Shaping a Minibinder Against a Streptomyces SseB Domain Protein

The target is an SseB protein N-terminal domain-containing protein from Streptomyces, and the sequence used here may be a single domain of it.

Target sequence: MGELARREAANDGAQWVAAAHTDPEQVWREWNQPLAVALVPAGREWDAVAMPYARWQAVEWDMGSGAWINTPVLADETTGQVYLFVPVGTAKNWSEPGTTALGEGSWLVVSKPGGRFRRAVGAWIQPPGLMTRLTDPDQLRASLRHTADCQEDSQ

Starting minibinder, 63 residues: MKTFEEIKALLKEAEGERGIKLSDEDAERGTMIAVSNVRNNGVDPDEAVQIALDAVEELQREQ

Modelled complex:
Amino acid sequence: MGELARREAANDGAQWVAAAHTDPEQVWREWNQPLAVALVPAGREWDAVAMPYARWQAVEWDMGSGAWINTPVLADETTGQVYLFVPVGTAKNWSEPGTTALGEGSWLVVSKPGGRFRRAVGAWIQPPGLMTRLTDPDQLRASLRHTADCQEDSQ
Amino acid sequence: MKTFEEIKALLKEAEGERGIKLSDEDAERGTMIAVSNVRNNGVDPDEAVQIALDAVEELQREQ
Repeated sequence: MGELARREAANDGAQWVAAAHTDPEQVWREWNQPLAVALVPAGREWDAVAMPYARWQAVEWDMGSGAWINTPVLADETTGQVYLFVPVGTAKNWSEPGTTALGEGSWLVVSKPGGRFRRAVGAWIQPPGLMTRLTDPDQLRASLRHTADCQEDSQ
Repeated sequence: MKTFEEIKALLKEAEGERGIKLSDEDAERGTMIAVSNVRNNGVDPDEAVQIALDAVEELQREQ
């Protein structure tokens, strides 16, 4: 991938994130502040599911690599949480133990995709881009239930 | 649930306890981080502002 194509891909990811806000320019302004993090709302373009990092590792292995192609994954190292991006409406009836669904009224702290390498909060484990897909909520729910049962057997 | 301004006040209190003073911009970003942890992850507000101050310090070092 050439340098111009890499810059365009990074801009497409940033545009995907900013588009979640009713005023996308506010997101760009916040990223231009010294700490370079922005606040974006769930419930407009996507919902989010939050879980501990170890929980996400279990479902990531269980669902297999194909399920994660082009799906954004966000991390907050201060609380050890990972955020997955799911279709709008997923949060409405979500009840999976050990996870939190975030829809309208919830906000995420995010760094600009393709920017600084490691961030204490709002870091992209897998950044969005032009071909971004959302995580399949039915597959995610099934995997959470499957891996929870396996973990209980170990206890 | 505490408002953004209420959590910002707690963060400023925590700044004083640590003997630090953030710029208005850094305090705003710290408050965003704290609010997100209270609301998304159920973190106690007093703990959330401490986590936020630590995160702001780390983000400043990443500059």

The site on the target combines strand residues, including L39, Y83, L102 and W107, with loops around L35, T78 and R119. The binder faces it mainly with its second and third helices. All structures and binding effects described here are computed, and none is measured. Each step mutates the baseline, the best design so far, and is compared with it.

Step 1 is M32K+Q60I. Binder M32, in helix 2, rests against target L39, while binder Q60, in helix 3, only grazes target L35. The pair scores far below the baseline, and the variant cannot be placed reliably on the target. A charged lysine beside a leucine is a plausible cause, though the two mutations cannot be separated.

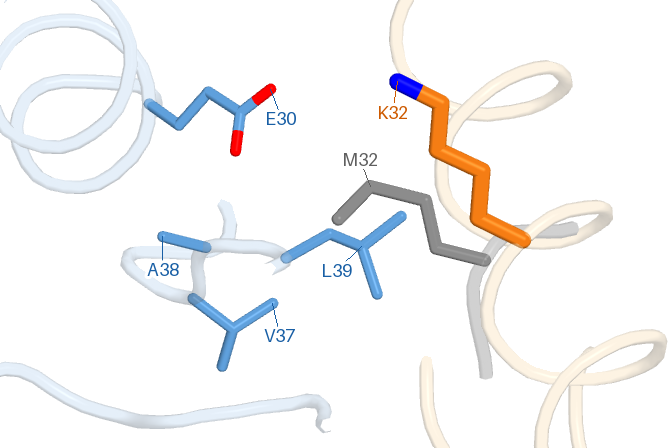
M32K near target E30, V37, A38 and L39, with the old side chain in gray, the new one in orange and target residues in blue. Each close-up shows one of several predicted models, with close polar atoms joined by dashes; the description keeps to bonds found in a majority of the models.

Step 2, M32A+Q60R, changes the same neighbors of target L39 and L35. It is predicted to be strongly deleterious, again with no dependable binding arrangement. Both pairs remove the methionine, which suggests that its nonpolar contact matters, but both also change binder Q60.

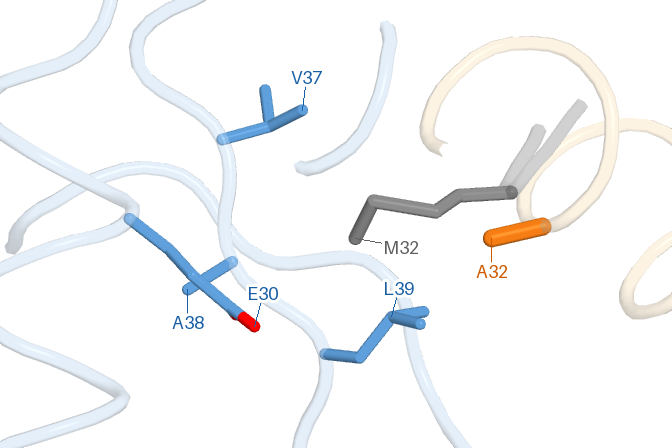
M32A beside target E30, V37, A38 and L39.

Step 3 makes N40W in helix 2, where the asparagine touches target L102 and hydrogen bonds to the backbone of target W107. The variant falls far below the baseline, and its position on the target is uncertain. Tryptophan probably cannot reproduce the small amide's hydrogen bond in the space available.

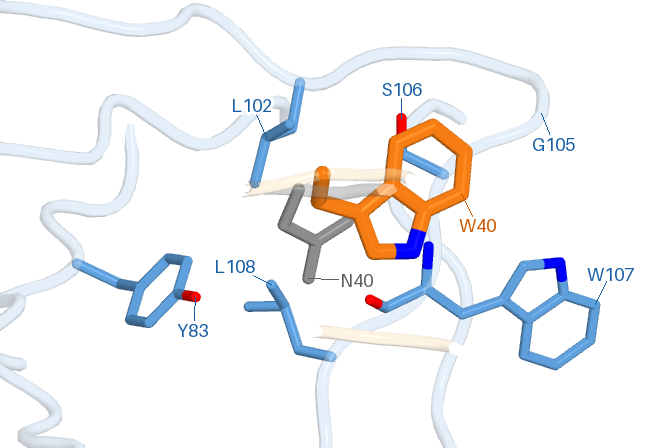
N40W laid onto the baseline pose, with target Y83, L102 and W107.

Step 4 mutates the next residue, N41F. This asparagine contacts target Q81 and hydrogen bonds to target Y83. The mutation is predicted to be strongly beneficial and enters the baseline. Phenylalanine gives up the hydrogen bond but lies against target A50, Q81, Y83 and T100, and binder L59 gains contact with target V121. The ring likely covers a partly nonpolar patch of the strands that asparagine leaves unfilled.

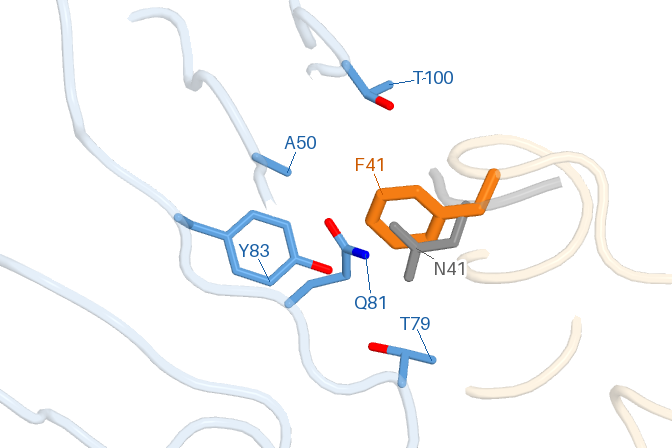
N41F among target A50, Q81, Y83 and T100.

Step 5 is E25S+D26E, early in helix 2. Binder E25 brushes target Q33, and binder D26 lies against target L35. The pair scores above the baseline, and both mutations are carried forward. The serine hydrogen bonds to target Q33 and touches target P34, while the new glutamate stays on L35. Binder Q63 also reaches L35 but loses its hydrogen bond to the P34 backbone, and binder L59 leaves target V121. The serine's closer fit may explain the gain, although neither mutation is tested alone.

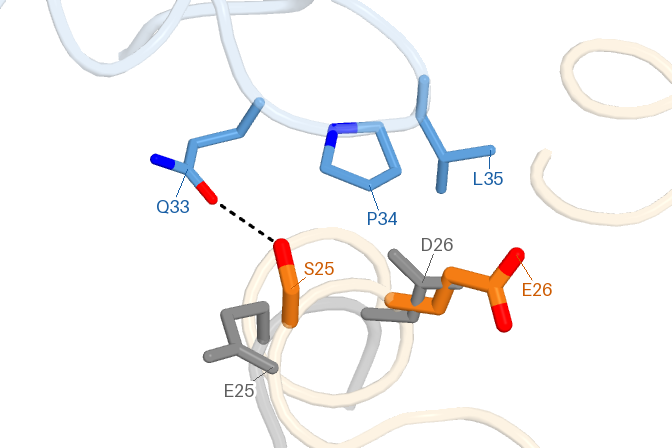
E25S+D26E beside target Q33, P34 and L35.

Step 6 introduces N37R at a helix 2 position that only skims target D76, T78 and T79. It is predicted to be deleterious. Yet the arginine forms a salt bridge with D76, hydrogen bonds to T78 and rests on T79, so the contacts do not explain the result. Immobilizing a long, charged side chain and stripping away its water may cost more than these bonds return.

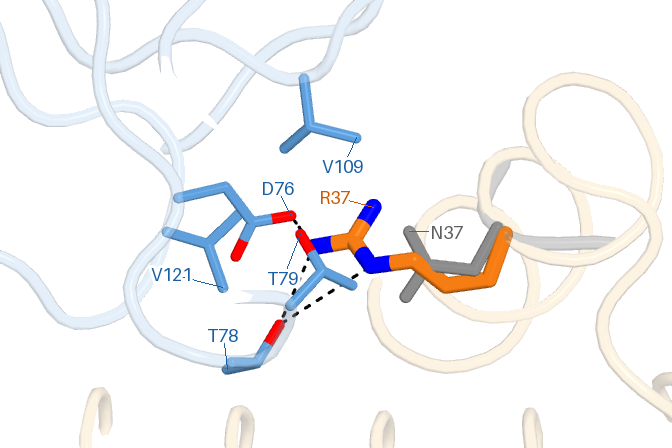
N37R with target D76, T78 and T79.

Step 7 combines S25L+E62Q. Binder S25 hydrogen bonds to target Q33 and touches P34. Binder E62, in helix 3, lies along target R119, forms a salt bridge with it and hydrogen bonds to the target A120 backbone. The variant scores below the baseline. Leucine keeps only the P34 contact, while glutamine stays against R119 and bonds to the target R118 backbone. Losing the serine's hydrogen bond, the salt bridge or both could account for the decline.

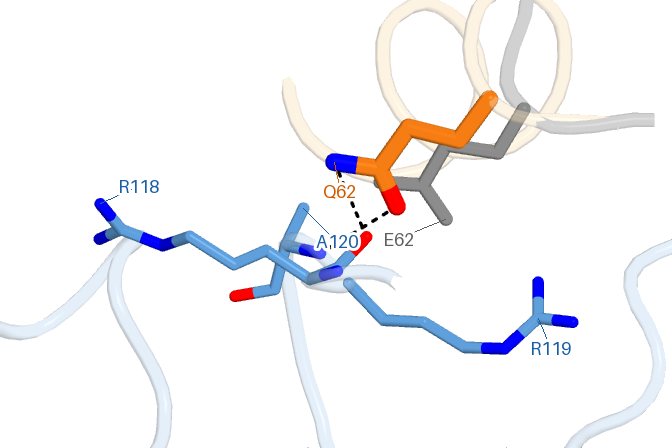
E62Q beside target R118, R119 and A120.

Step 8 is E58P, at a helix 3 residue that touches target A120. The prediction is strongly deleterious, and no reliable complex emerges. Proline lacks the backbone amide hydrogen that a helix uses for bonding, so a distorted helix is a likelier cause than the loss of the side-chain contact.

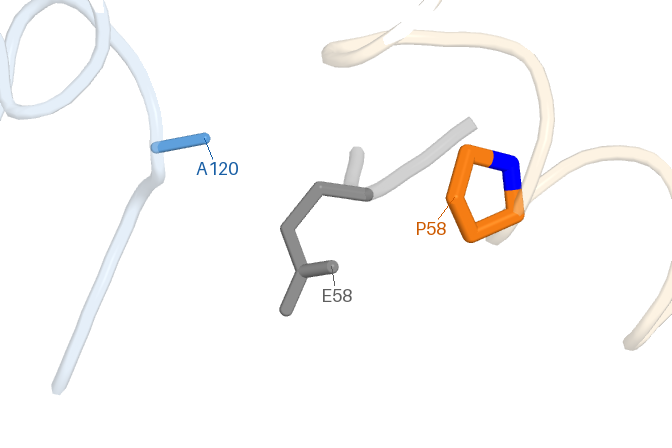
E58P superimposed on the baseline pose, next to target A120.

Step 9, E62R, reverses the charge of the glutamate that pairs with target R119 and bonds to the A120 backbone. It scores below the baseline. The arginine still touches R119, finds a salt bridge with target E77 and hydrogen bonds to the target R118 backbone, but its charge sits close to that of R118. This arginine-rich loop appears to suit an acidic partner better.

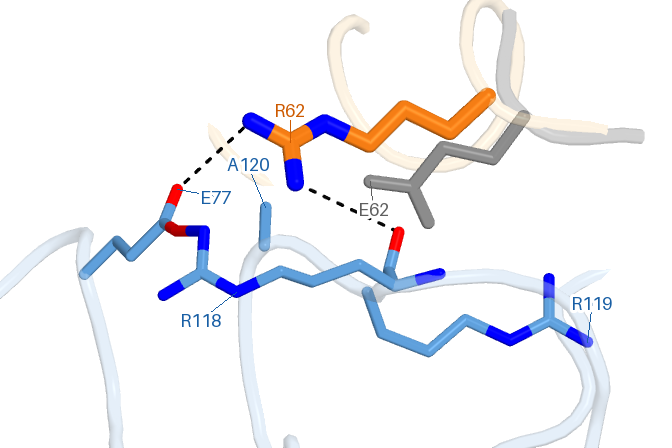
E62R with target E77, R118, R119 and A120.

Step 10 is R29Y+N40F. Binder R29, in helix 2, contacts target E30, L35 and V37, with a salt bridge to E30 and a hydrogen bond to the V37 backbone. Binder N40 meets target L102 and the W107 backbone. Together the mutations are predicted to be strongly deleterious, leaving the binding mode unresolved. The result resembles N40W and fits a poor tolerance for rings at position 40, but the tyrosine may also contribute.

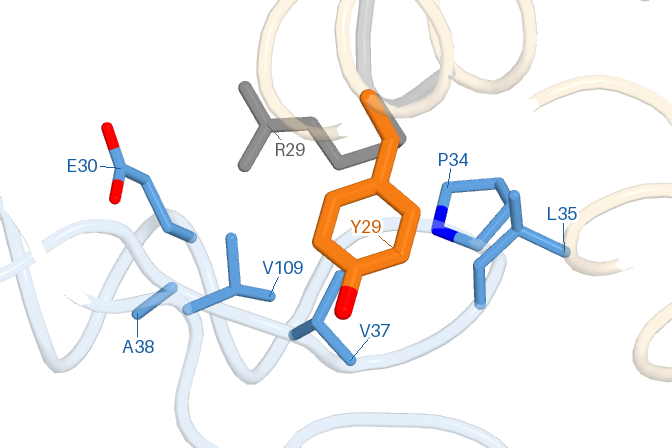
R29Y laid onto the baseline pose, near target E30, L35 and V37.

Step 11, I51V, shortens a helix 3 residue that touches target T78. It is predicted to be neutral, and the baseline keeps isoleucine. Valine preserves the contact, so the extra methyl group seems to add little.

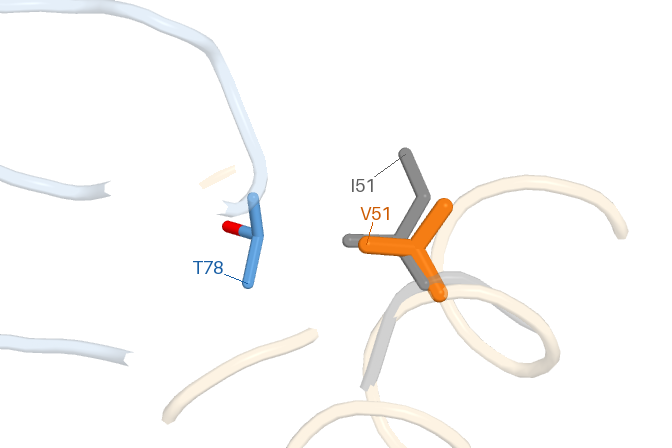
I51V against target T78.

Step 12 makes N37I+F41H. Binder N37 lies just within reach of target D76, T78 and T79, and binder F41 covers target A50, Q81, Y83 and T100. This pair scores far below the baseline. Isoleucine merely grazes T79. Histidine touches Q81 and hydrogen bonds to Y83, as the original asparagine does, and likewise misses A50 and T100. That pattern supports a preference for nonpolar coverage at position 41, although N37I may share responsibility.

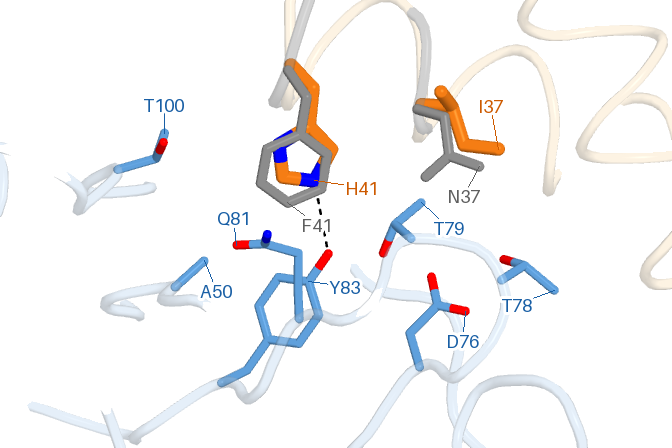
N37I+F41H with target A50, D76, T78, T79, Q81, Y83 and T100.

Step 13, R29A, removes the arginine that touches target L35, pairs with target E30 and bonds to the target V37 backbone. The variant scores far above the baseline and replaces it. Alanine retains only the L35 contact, but other binder residues settle onto the target: F4 on L39, S25 on Q33 and M32 on E30. The long arginine probably holds the surfaces apart despite its favorable-looking bonds, so a smaller residue lets its neighbors fit better.

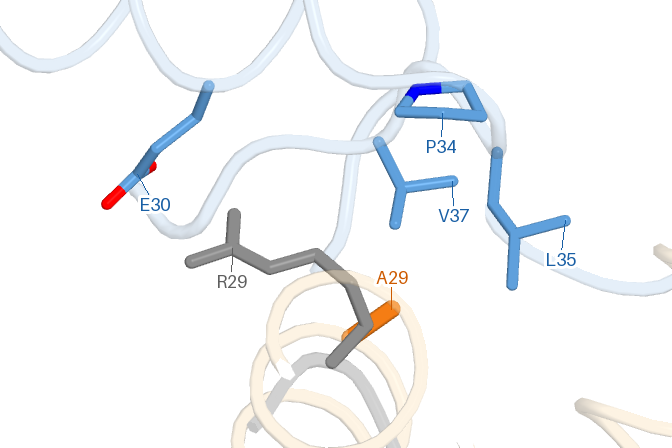
R29A beside target E30, P34, L35 and V37.

Step 14 tests M32L on a methionine that now spans target E30, V37, A38 and L39. The mutation is predicted to be deleterious. Leucine keeps the other contacts but misses V37, and binder F4 loses target L39. Although similarly nonpolar, the branched side chain apparently lacks methionine's reach and flexibility.

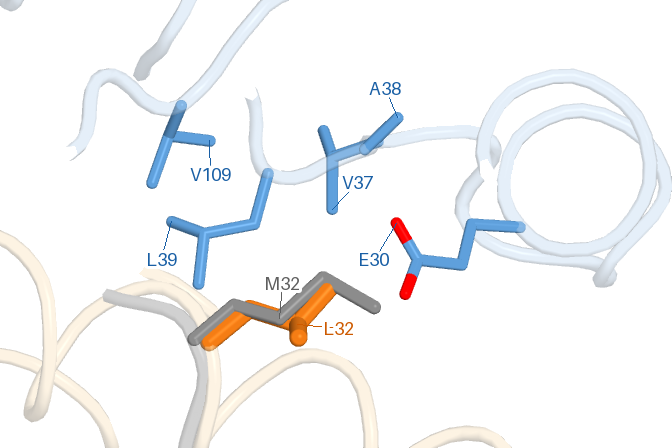
M32L among target E30, V37, A38 and L39.

Step 15, A29M, lengthens the alanine that sits against target L35. It scores below the baseline. Methionine adds target V37, but binder I33 loses target V109, binder E58 loses target A120, and binder S25 shifts from target Q33 to P34 and L35. As with arginine, a long side chain here seems to gain local contact at the expense of the wider fit.

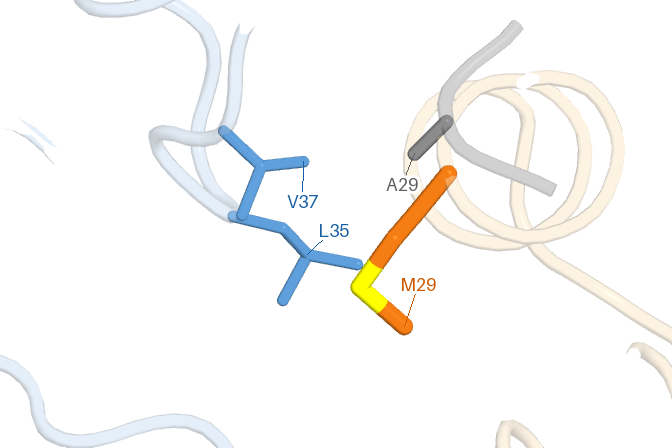
A29M with target L35 and V37.

Step 16 is L59W, at a helix 3 leucine that touches target L35 and V121 in the current baseline. The predicted effect is deleterious. Tryptophan keeps L35 but loses V121, while binder S25, I33 and E58 part from target Q33, V109 and A120, respectively. The large ring probably shifts the way both helices sit.

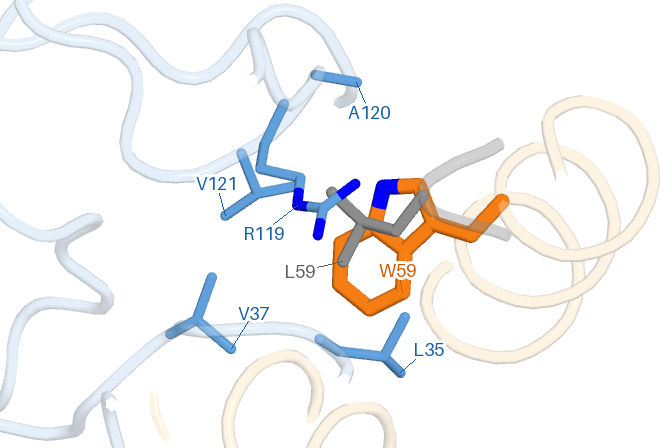
L59W near target L35, V37, A120 and V121.

Step 17, F4A, removes a helix 1 ring that rests on target L39. The variant scores below the baseline. Alanine makes no lasting target contact, and binder S36 loses its hydrogen bond to the target W107 backbone. The phenylalanine may both cover L39 and help position helix 2.

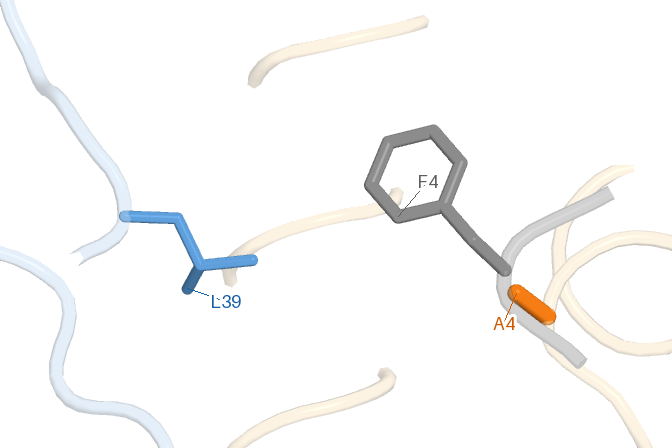
F4A next to target L39.

Step 18, M32Y, replaces the methionine lying across target E30, V37, A38 and L39. It is predicted to be deleterious. Tyrosine hydrogen bonds to E30 and still touches L39, but gives up V37 and A38. Binder F4 also loses L39, and binder S36 loses its bond to target W107. Like leucine, the rigid ring seems to follow this surface less well than methionine.

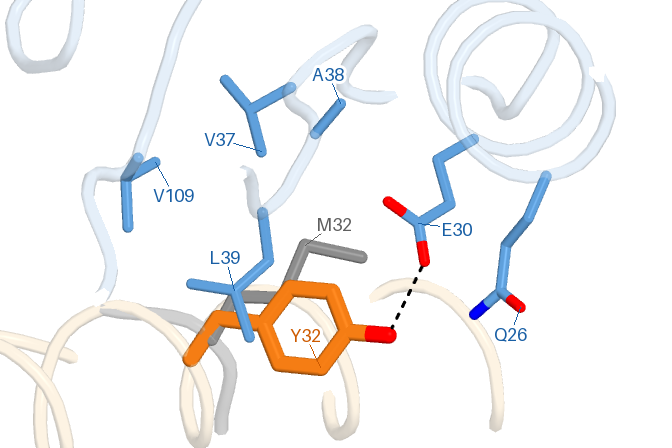
M32Y with target E30, V37, A38 and L39.

Step 19 is E26Y+E62M. Binder E26 touches target L35, and binder E62 engages target R119 and the A120 backbone. The pair scores far below the baseline. Tyrosine stays on L35, whereas methionine loses the salt bridge and hydrogen bond and only brushes target R118. The drop agrees with the other replacements of E62, though the tyrosine's share is unknown.

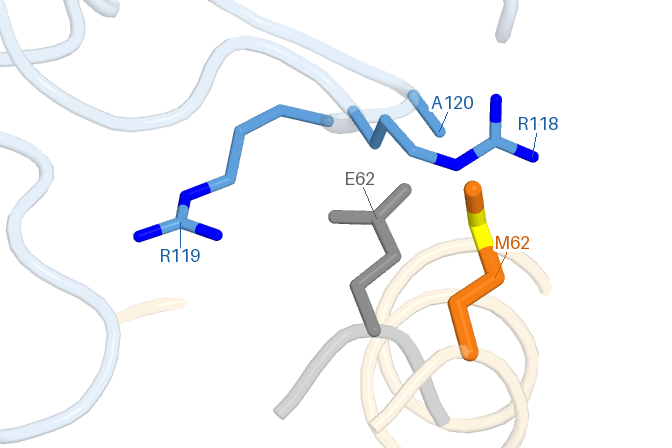
E62M beside target R118, R119 and A120.

The best design of the series carries E25S+D26E+R29A+N41F. It scores far above the starting design, and its interface is predicted with confidence.

Final sequence: MKTFEEIKALLKEAEGERGIKLSDSEAEAGTMIAVSNVRNFGVDPDEAVQIALDAVEELQREQ

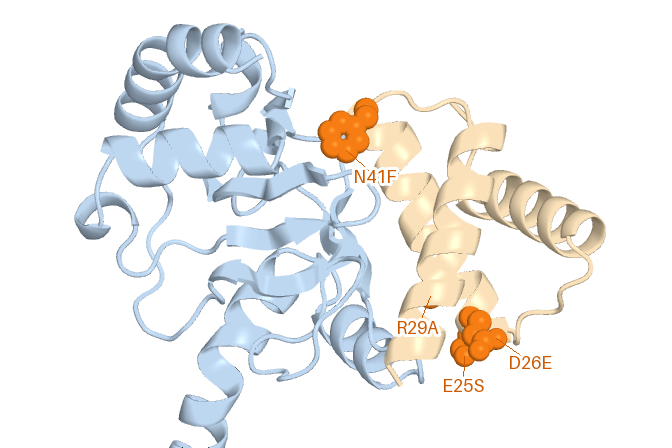
The whole final complex, with the target in pale blue, the binder in pale orange and the side chains that differ from the start as orange spheres.

Against this target, the predictions favor a binder whose helix 2 fits closely, with the right size of side chain at each position. The clearest preferences are phenylalanine at position 41, covering target A50, Q81, Y83 and T100, and a small alanine at 29 beside target L35. Flexible methionine at 32 and phenylalanine at 4 cover target L39, while leucine suits position 59 better than tryptophan. The favored polar residues are asparagine at 40, bonded to the target W107 backbone, and glutamate at 62, paired with target R119. Serine at 25 and glutamate at 26 are favored as a pair, and position 51 accepts isoleucine or valine.

The predictions disfavor long side chains at binder position 29, large rings at 32, 40 and 59, arginine at 37 and 62, and proline at 58 within helix 3. An added salt bridge or hydrogen bond does not by itself improve predicted binding, and it needs to be weighed against the fit of the surrounding interface.